The target is a bacterial acyloxyacyl hydrolase, or possibly one domain of it. Its site combines strands and loops, with charged side chains set among nonpolar ones.

Target sequence: MKWWMCGVFFSLFTLSLNAFDINKPESKEFFIAYGRDGHLKKSNQYIHYTAGVDLCYPMPLEGMQFQLEPFFSFVPLPEVAAEAGLVFFIKYTVPIKSPLKPYVRGGSGVILLSRETEEQSSLFDFASQMGLGVSIDIWGERSLLLEYRYRHVSNCDLKHPNSGIDSYIWVLGCGSPF

Starting antibody Fv: VH: QVQLVQSGAEVKKPGSSVKVSCKASGGVSVSLGLSWVRQAPGQGLEWMGWINALYDELNYAQKFQGRVIITADESSNTAYMELNSLKSEDTAVYYCAKPPPGYVSESYYKPTNGLAIWGQGTMVTVSS VL: DIVLTQTPLSLPVSLGDQASISCRSSQSYVNENGNTYLHWYLQKPGQSPKLLIYKVSRQASGVPDRFSGSGSGTDFTLKISRVEAEDLGVYFCSQSTPNARVTFGAGTKLELK

Backbone model:
Amino acid sequence: MKWWMCGVFFSLFTLSLNAFDINKPESKEFFIAYGRDGHLKKSNQYIHYTAGVDLCYPMPLEGMQFQLEPFFSFVPLPEVAAEAGLVFFIKYTVPIKSPLKPYVRGGSGVILLSRETEEQSSLFDFASQMGLGVSIDIWGERSLLLEYRYRHVSNCDLKHPNSGIDSYIWVLGCGSPF
Amino acid sequence: QVQLVQSGAEVKKPGSSVKVSCKASGGVSVSLGLSWVRQAPGQGLEWMGWINALYDELNYAQKFQGRVIITADESSNTAYMELNSLKSEDTAVYYCAKPPPGYVSESYYKPTNGLAIWGQGTMVTVSS
Amino acid sequence: DIVLTQTPLSLPVSLGDQASISCRSSQSYVNENGNTYLHWYLQKPGQSPKLLIYKVSRQASGVPDRFSGSGSGTDFTLKISRVEAEDLGVYFCSQSTPNARVTFGAGTKLELK
């Protein structure tokens, strides 16, 4: 399970690098996010506050983008820590007759943790994410993004323990063409 | 592969009408930001109008207001441009064109990013 | 409506020359992101127009690096660093308004001496 997700990441990453010109993004997104695990006890909780940017690249299918997302997180629980990383997404926004457009995205990336956890023994890990959201057209060329994500952080069984860190994430973002 | 394929050449008499079709394939929609542009023989490009059914927007160049009707059939992914009351000066190649596929927003479907995808053109000849 | 004035209307060149085409707009539109909706197209004989440059200076997909665009305000330039035989044809500048109206310049014919 965990190592096949990492295999998918490497495959998507390799294909993505060969499929587009990284110096020519078509749009950008800025976001903030709140994420947490599902544990009820404070000592078991993993909470993170994230800010990041998406550089978005055209794909040949209408409504579809490839995205490069650098991010940084502050982690107050279980102990004060930080995250930094880079995630690659495929995003599909449904081209419907509405200023409110549902979208999905999925992707994987790398993440650096400033502290080990009970679930993760390594500081260099892989992050796999899936998101479901709504893009809302606003004035100008801009859009508002409201999204719910699931994130799994693991080291692909390269080092144990590796039960992973699961996060449920709420995202508020703003998108604009360049 | 993204393509816009237009109907064949037509010969028309003055006072009649012509309806040119434009069918999209390869993941694009004709109802999401499609322009019509014409070019008389030996002349430059002349924008005729634009449709975006996503926002119920339709805009005609003033020169063609009242004579041109731009429509789209979502089920067949085919757009149409009808030009009525034809005159000899309407003899031209008629193109459909649209922005590239990708990010979905209001501004993306406007020609603000240029017209990257063009049909092959349809020659319409108006002669008595 | 915007009027676009291209100069020159005809530009004879030899292969390997640098070429420069000017487009002057009667008005300038700049959106909230600072973009000007000025574009460049090439139409080769018997073909549909092809987008080369959009928003003043951005290369469209598949366009060789020898094509570059520049300008601001009402004055814009397309440059070809080394003209190749495949670059011959008519070049059009175009400007779009925020309400989606489009204007084309009269064209500049790039041809062999």

Structures and binding effects alike are computed from models of the interface, not measured. Numbering is sequential along each chain. Antibody residues are marked VH or VL, and unmarked residues belong to the target. The parent is the best design so far.

## Mutant 1: VH 55

VH p.Tyr55Leu is predicted to impair binding. In CDR-H2, VH Tyr55 hydrogen-bonds to Lys101. Leucine offers neither a polar group nor an aromatic ring, and the mutant has no reliable pose. The parent stays.

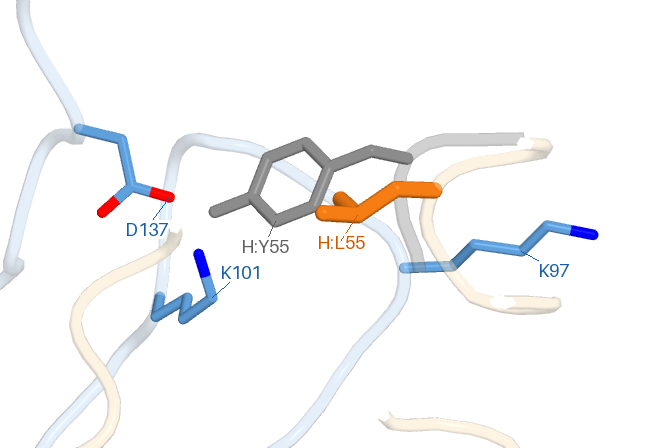
VH p.Tyr55Leu overlaid on the parent's pose near Lys97, Lys101 and Asp137, with the old side chain gray, the new orange and target residues blue. Each close-up shows one of several predicted models, with close polar atoms joined by dashes; the description keeps to bonds found in a majority of the models.

## Mutant 2: VL 58

With VL p.Arg58Lys, predicted binding is essentially unchanged. The CDR-L2 lysine still rests against Phe178 but loses arginine's hydrogen bond to that residue's backbone. New bonds from the VL Ala60 and VL Val63 backbones to Lys24 may compensate. Arginine is retained.

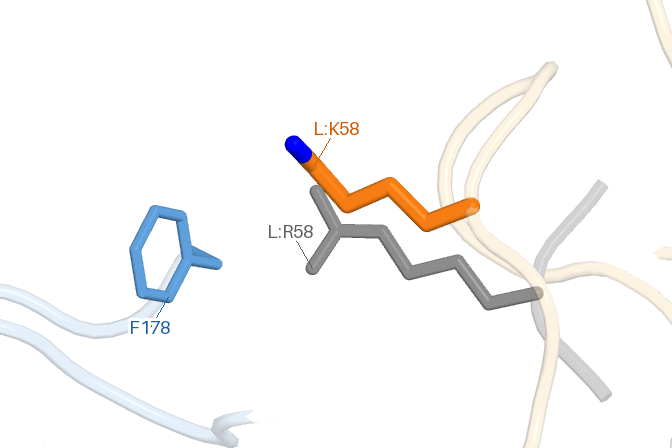
VL p.Arg58Lys beside Phe178.

## Mutant 3: VH 55 and 103

VH p.Tyr55Ala/p.Tyr103Phe is predicted to impair binding severely. Alanine cannot bond to Lys101, while phenylalanine lacks the hydroxyl available to VH Tyr103, in CDR-H3, for bonding to Ser143. The pose becomes uncertain, and the paired substitutions cannot be judged separately. Both are discarded.

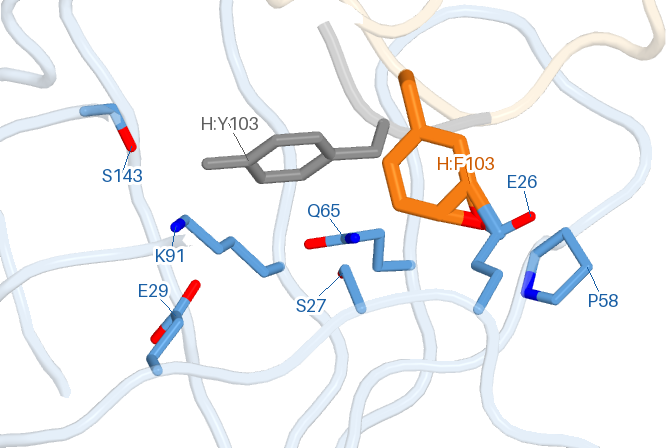
VH p.Tyr103Phe near Glu26, Gln65 and Ser143.

## Mutant 4: VH 106

VH p.Glu106Asp makes no appreciable difference to predicted binding. The CDR-H3 glutamate grazes Asp137, and aspartate leaves a like charge close to it. Hydrogen bonds appear from VH Tyr108 to Glu26 and from VL Asn33 to the Gly140 backbone, without net benefit. The parent stands.

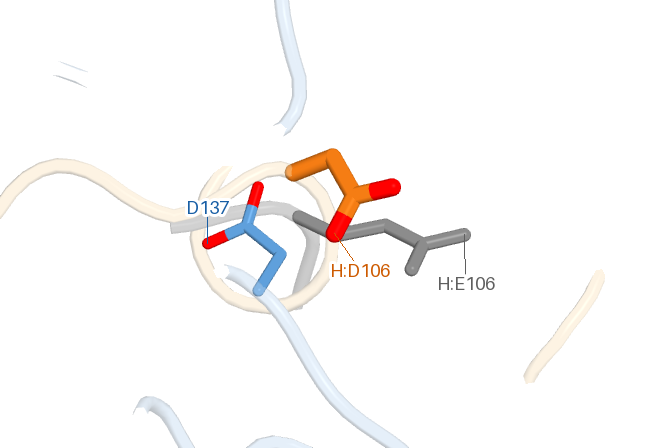
VH p.Glu106Asp beside Asp137.

## Mutant 5: VH 109

Predicted binding holds level with VH p.Tyr109Leu. The CDR-H3 tyrosine packs against and hydrogen-bonds to Glu62, whereas leucine makes no lasting contact. New CDR-L1 contacts with Gly140 and Arg142 may offset the loss. The substitution is not adopted.

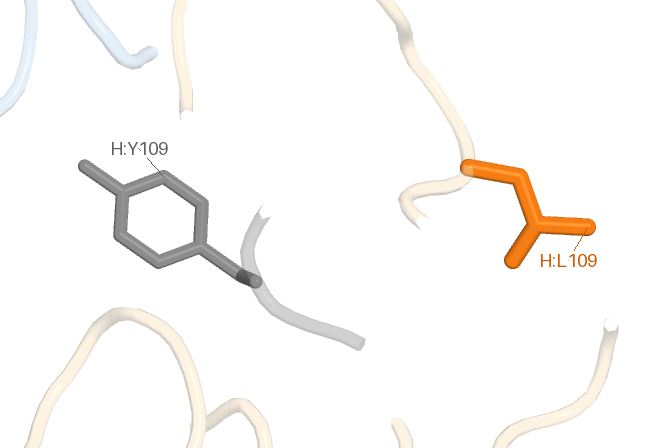
VH p.Tyr109Leu with the parent overlaid on the new pose and no target residue close enough to draw.

## Mutant 6: VH 102

VH p.Gly102Met is predicted to impair binding. In CDR-H3, VH Gly102 skims Glu26, Met59 and the stretch from Leu61 to Met64. No dependable pose emerges with methionine, which suggests too little room for a long side chain. Glycine stays.

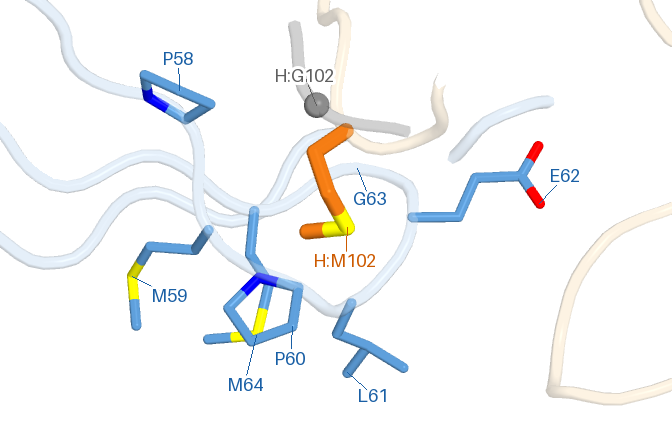
VH p.Gly102Met beside the stretch from Pro58 to Met64.

## Mutant 7: VH 54 and 103

VH p.Leu54Ile/p.Tyr103Arg is predicted to improve binding. VH Arg103 gives up tyrosine's packing on Gln65 but keeps the bonds to Glu26 and Ser143. It also lies against Ser27 and Ser176 and bonds to the Glu141 and Gly175 backbones, whose carbonyls suit a guanidinium donor. In CDR-H2, isoleucine only brushes Ile96 and Lys97, where leucine packs. Arginine seems the likelier contributor, but neither substitution is tested alone. This mutant becomes the parent.

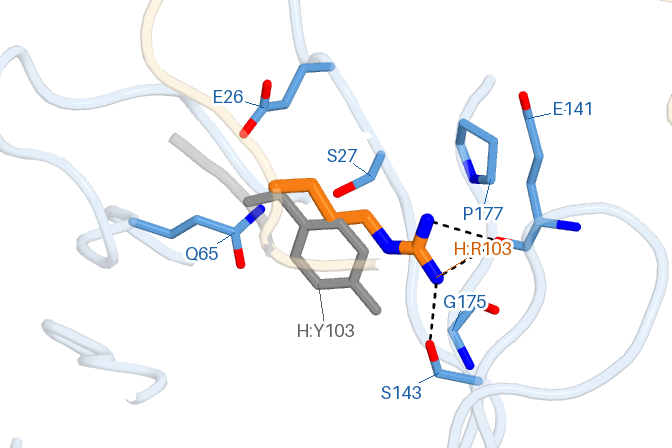
VH p.Tyr103Arg among Glu26, Ser27, Glu141, Ser143 and Gly175.

## Mutant 8: VH 55

An improvement in binding is predicted for VH p.Tyr55Trp. In the current parent, tyrosine packs against and hydrogen-bonds to Ile96 and Lys97. Tryptophan keeps the Lys97 packing and bonds to the Pro95 backbone instead. Elsewhere, VH Glu57 gains a salt bridge to Lys97, and VH Ser107 a bond to Glu141. Given leucine's result, this position appears to favor an aromatic hydrogen-bond donor. Tryptophan is carried forward.

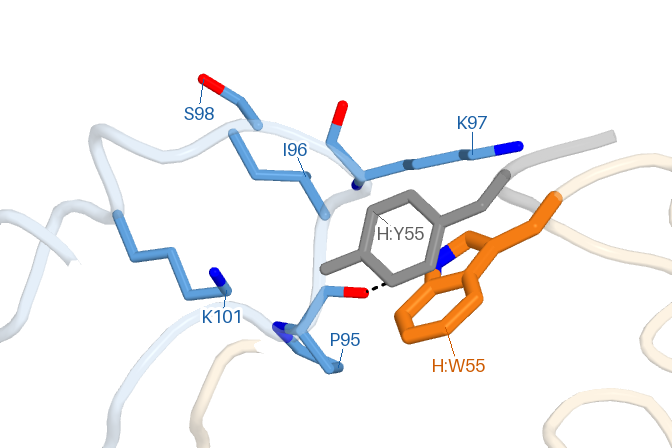
VH p.Tyr55Trp near Pro95, Ile96, Lys97 and Lys101.

## Mutant 9: VH 28 and 55

For VH p.Val28Ala/p.Trp55Thr, the prediction is greatly impaired binding. Both side chains shrink: the CDR-H1 valine that rests on Glu62, and the tryptophan that engages Pro95 and Lys97. Lost packing at either could explain the unsettled pose. The parent is kept.

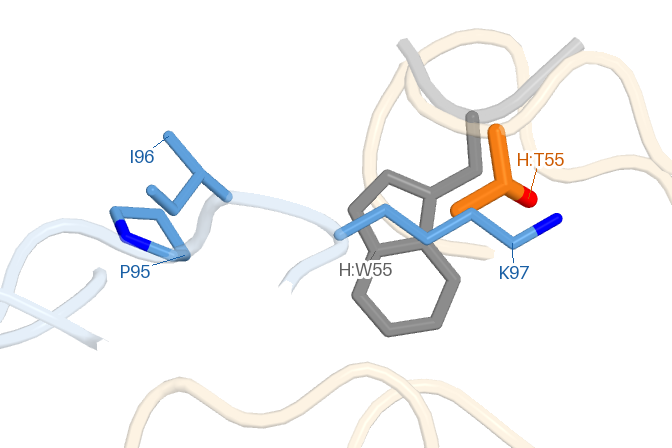
VH p.Trp55Thr overlaid on the parent's pose near Pro95, Ile96 and Lys97.

## Mutant 10: VH 102 and VL 33

Together, VH p.Gly102Lys and VL p.Asn33Ser are predicted to impair binding sharply. Lysine adds bulk near Glu26 and Pro58, while serine shortens a CDR-L1 residue that packs against Gly140 and bonds to its backbone. No firm pose results. Crowding would echo the methionine mutant, though either substitution could be responsible. Neither is retained.

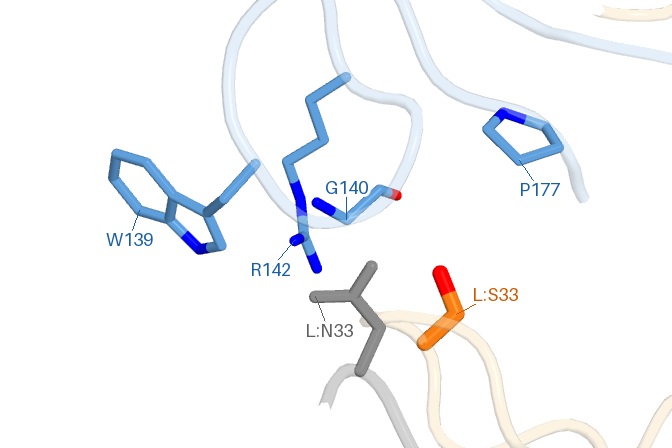
VL p.Asn33Ser overlaid on the parent's pose near Trp139, Gly140 and Arg142.

## Mutant 11: VH 105 and VL 35

Combining VH p.Ser105Gly with VL p.Asn35Ser is predicted to impair binding greatly. In the parent, the CDR-H3 serine only grazes Lys101 and Asp137, and the CDR-L1 asparagine has no persistent contact. These contacts explain neither the decline nor the unreliable pose. The parent remains.

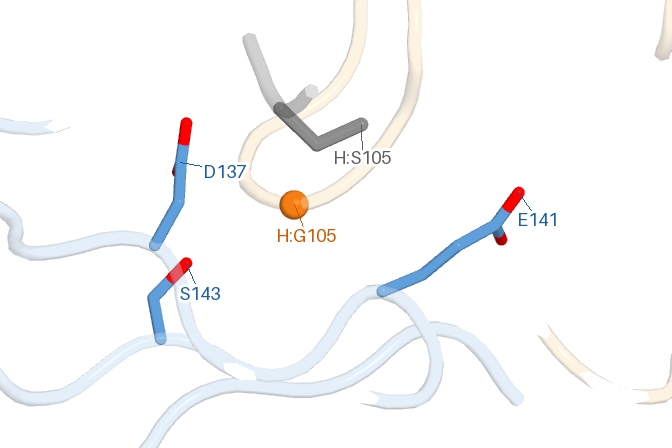
VH p.Ser105Gly overlaid on the parent's pose near Asp137, Glu141 and Ser143.

## Mutant 12: VH 101

VH p.Pro101Ser brings a large predicted impairment of binding. Proline packs against Pro60 and Leu61, whereas serine makes only glancing contacts. The VH Glu57 salt bridge disappears, and VH Glu106 sits near the like-charged Asp137. The ring probably supplies both nonpolar surface and rigidity to CDR-H3. Proline is kept.

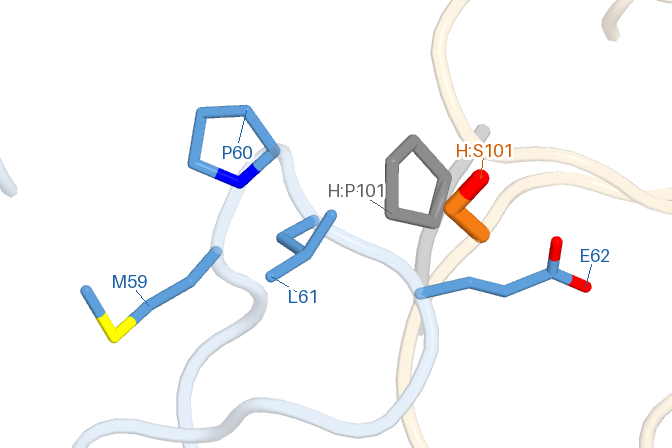
VH p.Pro101Ser beside Pro60, Leu61 and Glu62.

## Mutant 13: VH 106

VH p.Glu106Arg is predicted to improve binding greatly. Glutamate lies against Asp137, whereas arginine bonds to it through its own backbone, without a salt bridge. Relief of charge repulsion is a plausible cause, consistent with aspartate's lack of benefit. CDR-H2 also resettles: VH Ile54 packs against Pro95 and Ile96, VH Trp55 moves from Lys97 to Lys101, and VH Glu57 loses its salt bridge. This is the new parent.

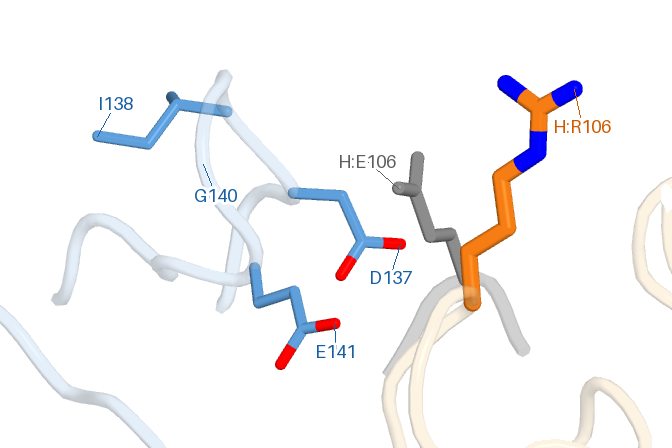
VH p.Glu106Arg near Asp137, Gly140 and Glu141.

## Mutant 14: VH 105

With VH p.Ser105Arg, binding is predicted to be severely impaired. Serine lightly contacts Asp137 and Ser143, while arginine forms a salt bridge with Asp137 and bonds to the Ile138 and Arg142 backbones. However, VH Trp55 shifts from Lys101 and Asp137 back to Lys97, and VH Ser29 loses its backbone bond to Glu62. The new contacts apparently cost more than they contribute. Serine stays.

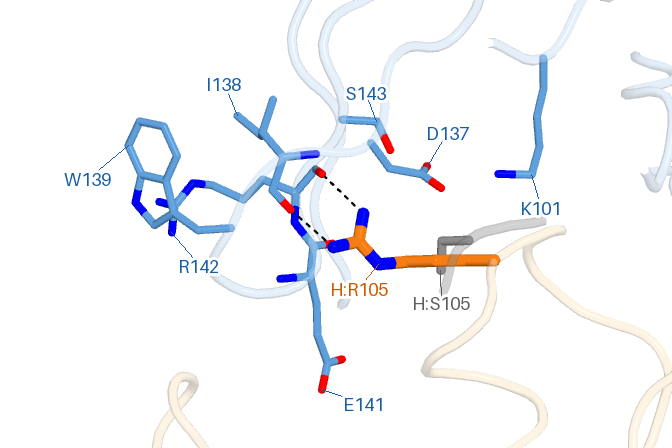
VH p.Ser105Arg among Asp137, Ile138, Glu141 and Arg142.

## Mutant 15: VH 103 and 106

VH p.Arg103Tyr/p.Arg106Tyr is predicted to impair binding heavily. VH Tyr103 keeps the Glu26 and Glu141 bonds but loses those to Ser143 and Gly175, and VH Tyr106 keeps the backbone bond to Asp137. CDR-H2 loses its packing on Pro95, Ile96 and Lys101. Removing positive charge near acidic residues may also matter, though the substitutions cannot be separated. Both arginines are retained.

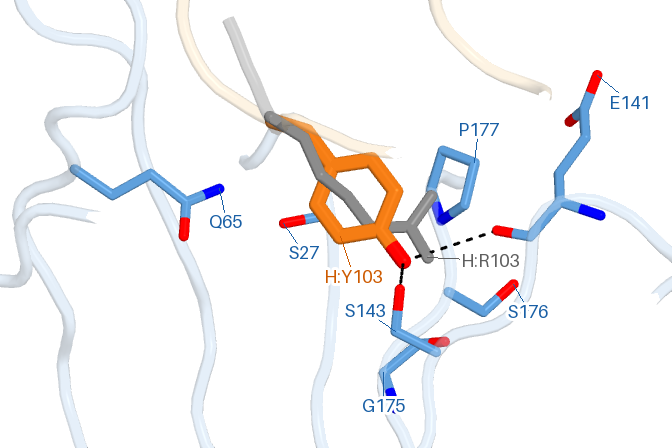
VH p.Arg103Tyr near Glu141, Ser143, Gly175 and Ser176.

## What the target asks of a binder

The best design is mutant 13, carrying VH p.Leu54Ile/p.Tyr55Trp/p.Tyr103Arg/p.Glu106Arg. Its modelled interface is confident, and it is predicted to bind far better than the starting antibody.

Final sequence: VH: QVQLVQSGAEVKKPGSSVKVSCKASGGVSVSLGLSWVRQAPGQGLEWMGWINAIWDELNYAQKFQGRVIITADESSNTAYMELNSLKSEDTAVYYCAKPPPGRVSRSYYKPTNGLAIWGQGTMVTVSS VL: DIVLTQTPLSLPVSLGDQASISCRSSQSYVNENGNTYLHWYLQKPGQSPKLLIYKVSRQASGVPDRFSGSGSGTDFTLKISRVEAEDLGVYFCSQSTPNARVTFGAGTKLELK

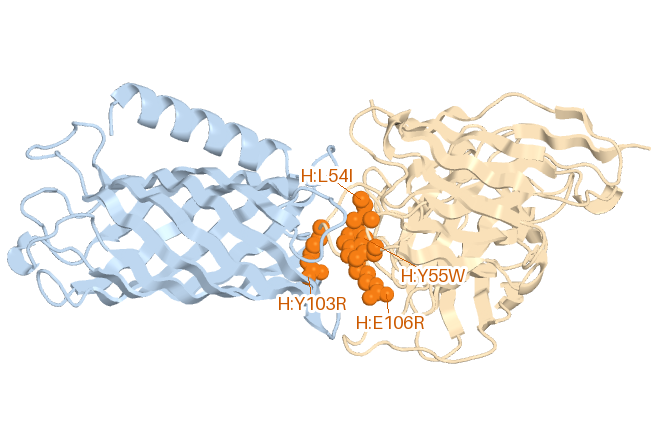
The final complex, with the target pale blue, the antibody pale orange and side chains that differ from the start as orange spheres.

The predictions favor an interface led by CDR-H3: proline at VH 101 against Pro60, glycine at VH 102, and arginine at VH 106 beside Asp137. Arginine at VH 103, bonding to Ser143 and nearby backbone, is also favored, though never tested alone. In CDR-H2, VH 55 prefers an aromatic donor, with tryptophan the best tried. Around this core, CDR-H1 holds Glu62 and CDR-L1 holds Gly140 and Glu141, while VH 109 tolerates leucine and VL 58 lysine.

The predictions disfavor smaller, nonaromatic residues at VH 55, loss of the VH 101 ring, bulk at VH 102 and acidic side chains facing Asp137. They also disfavor arginine at VH 105, where a new salt bridge comes at the expense of established contacts.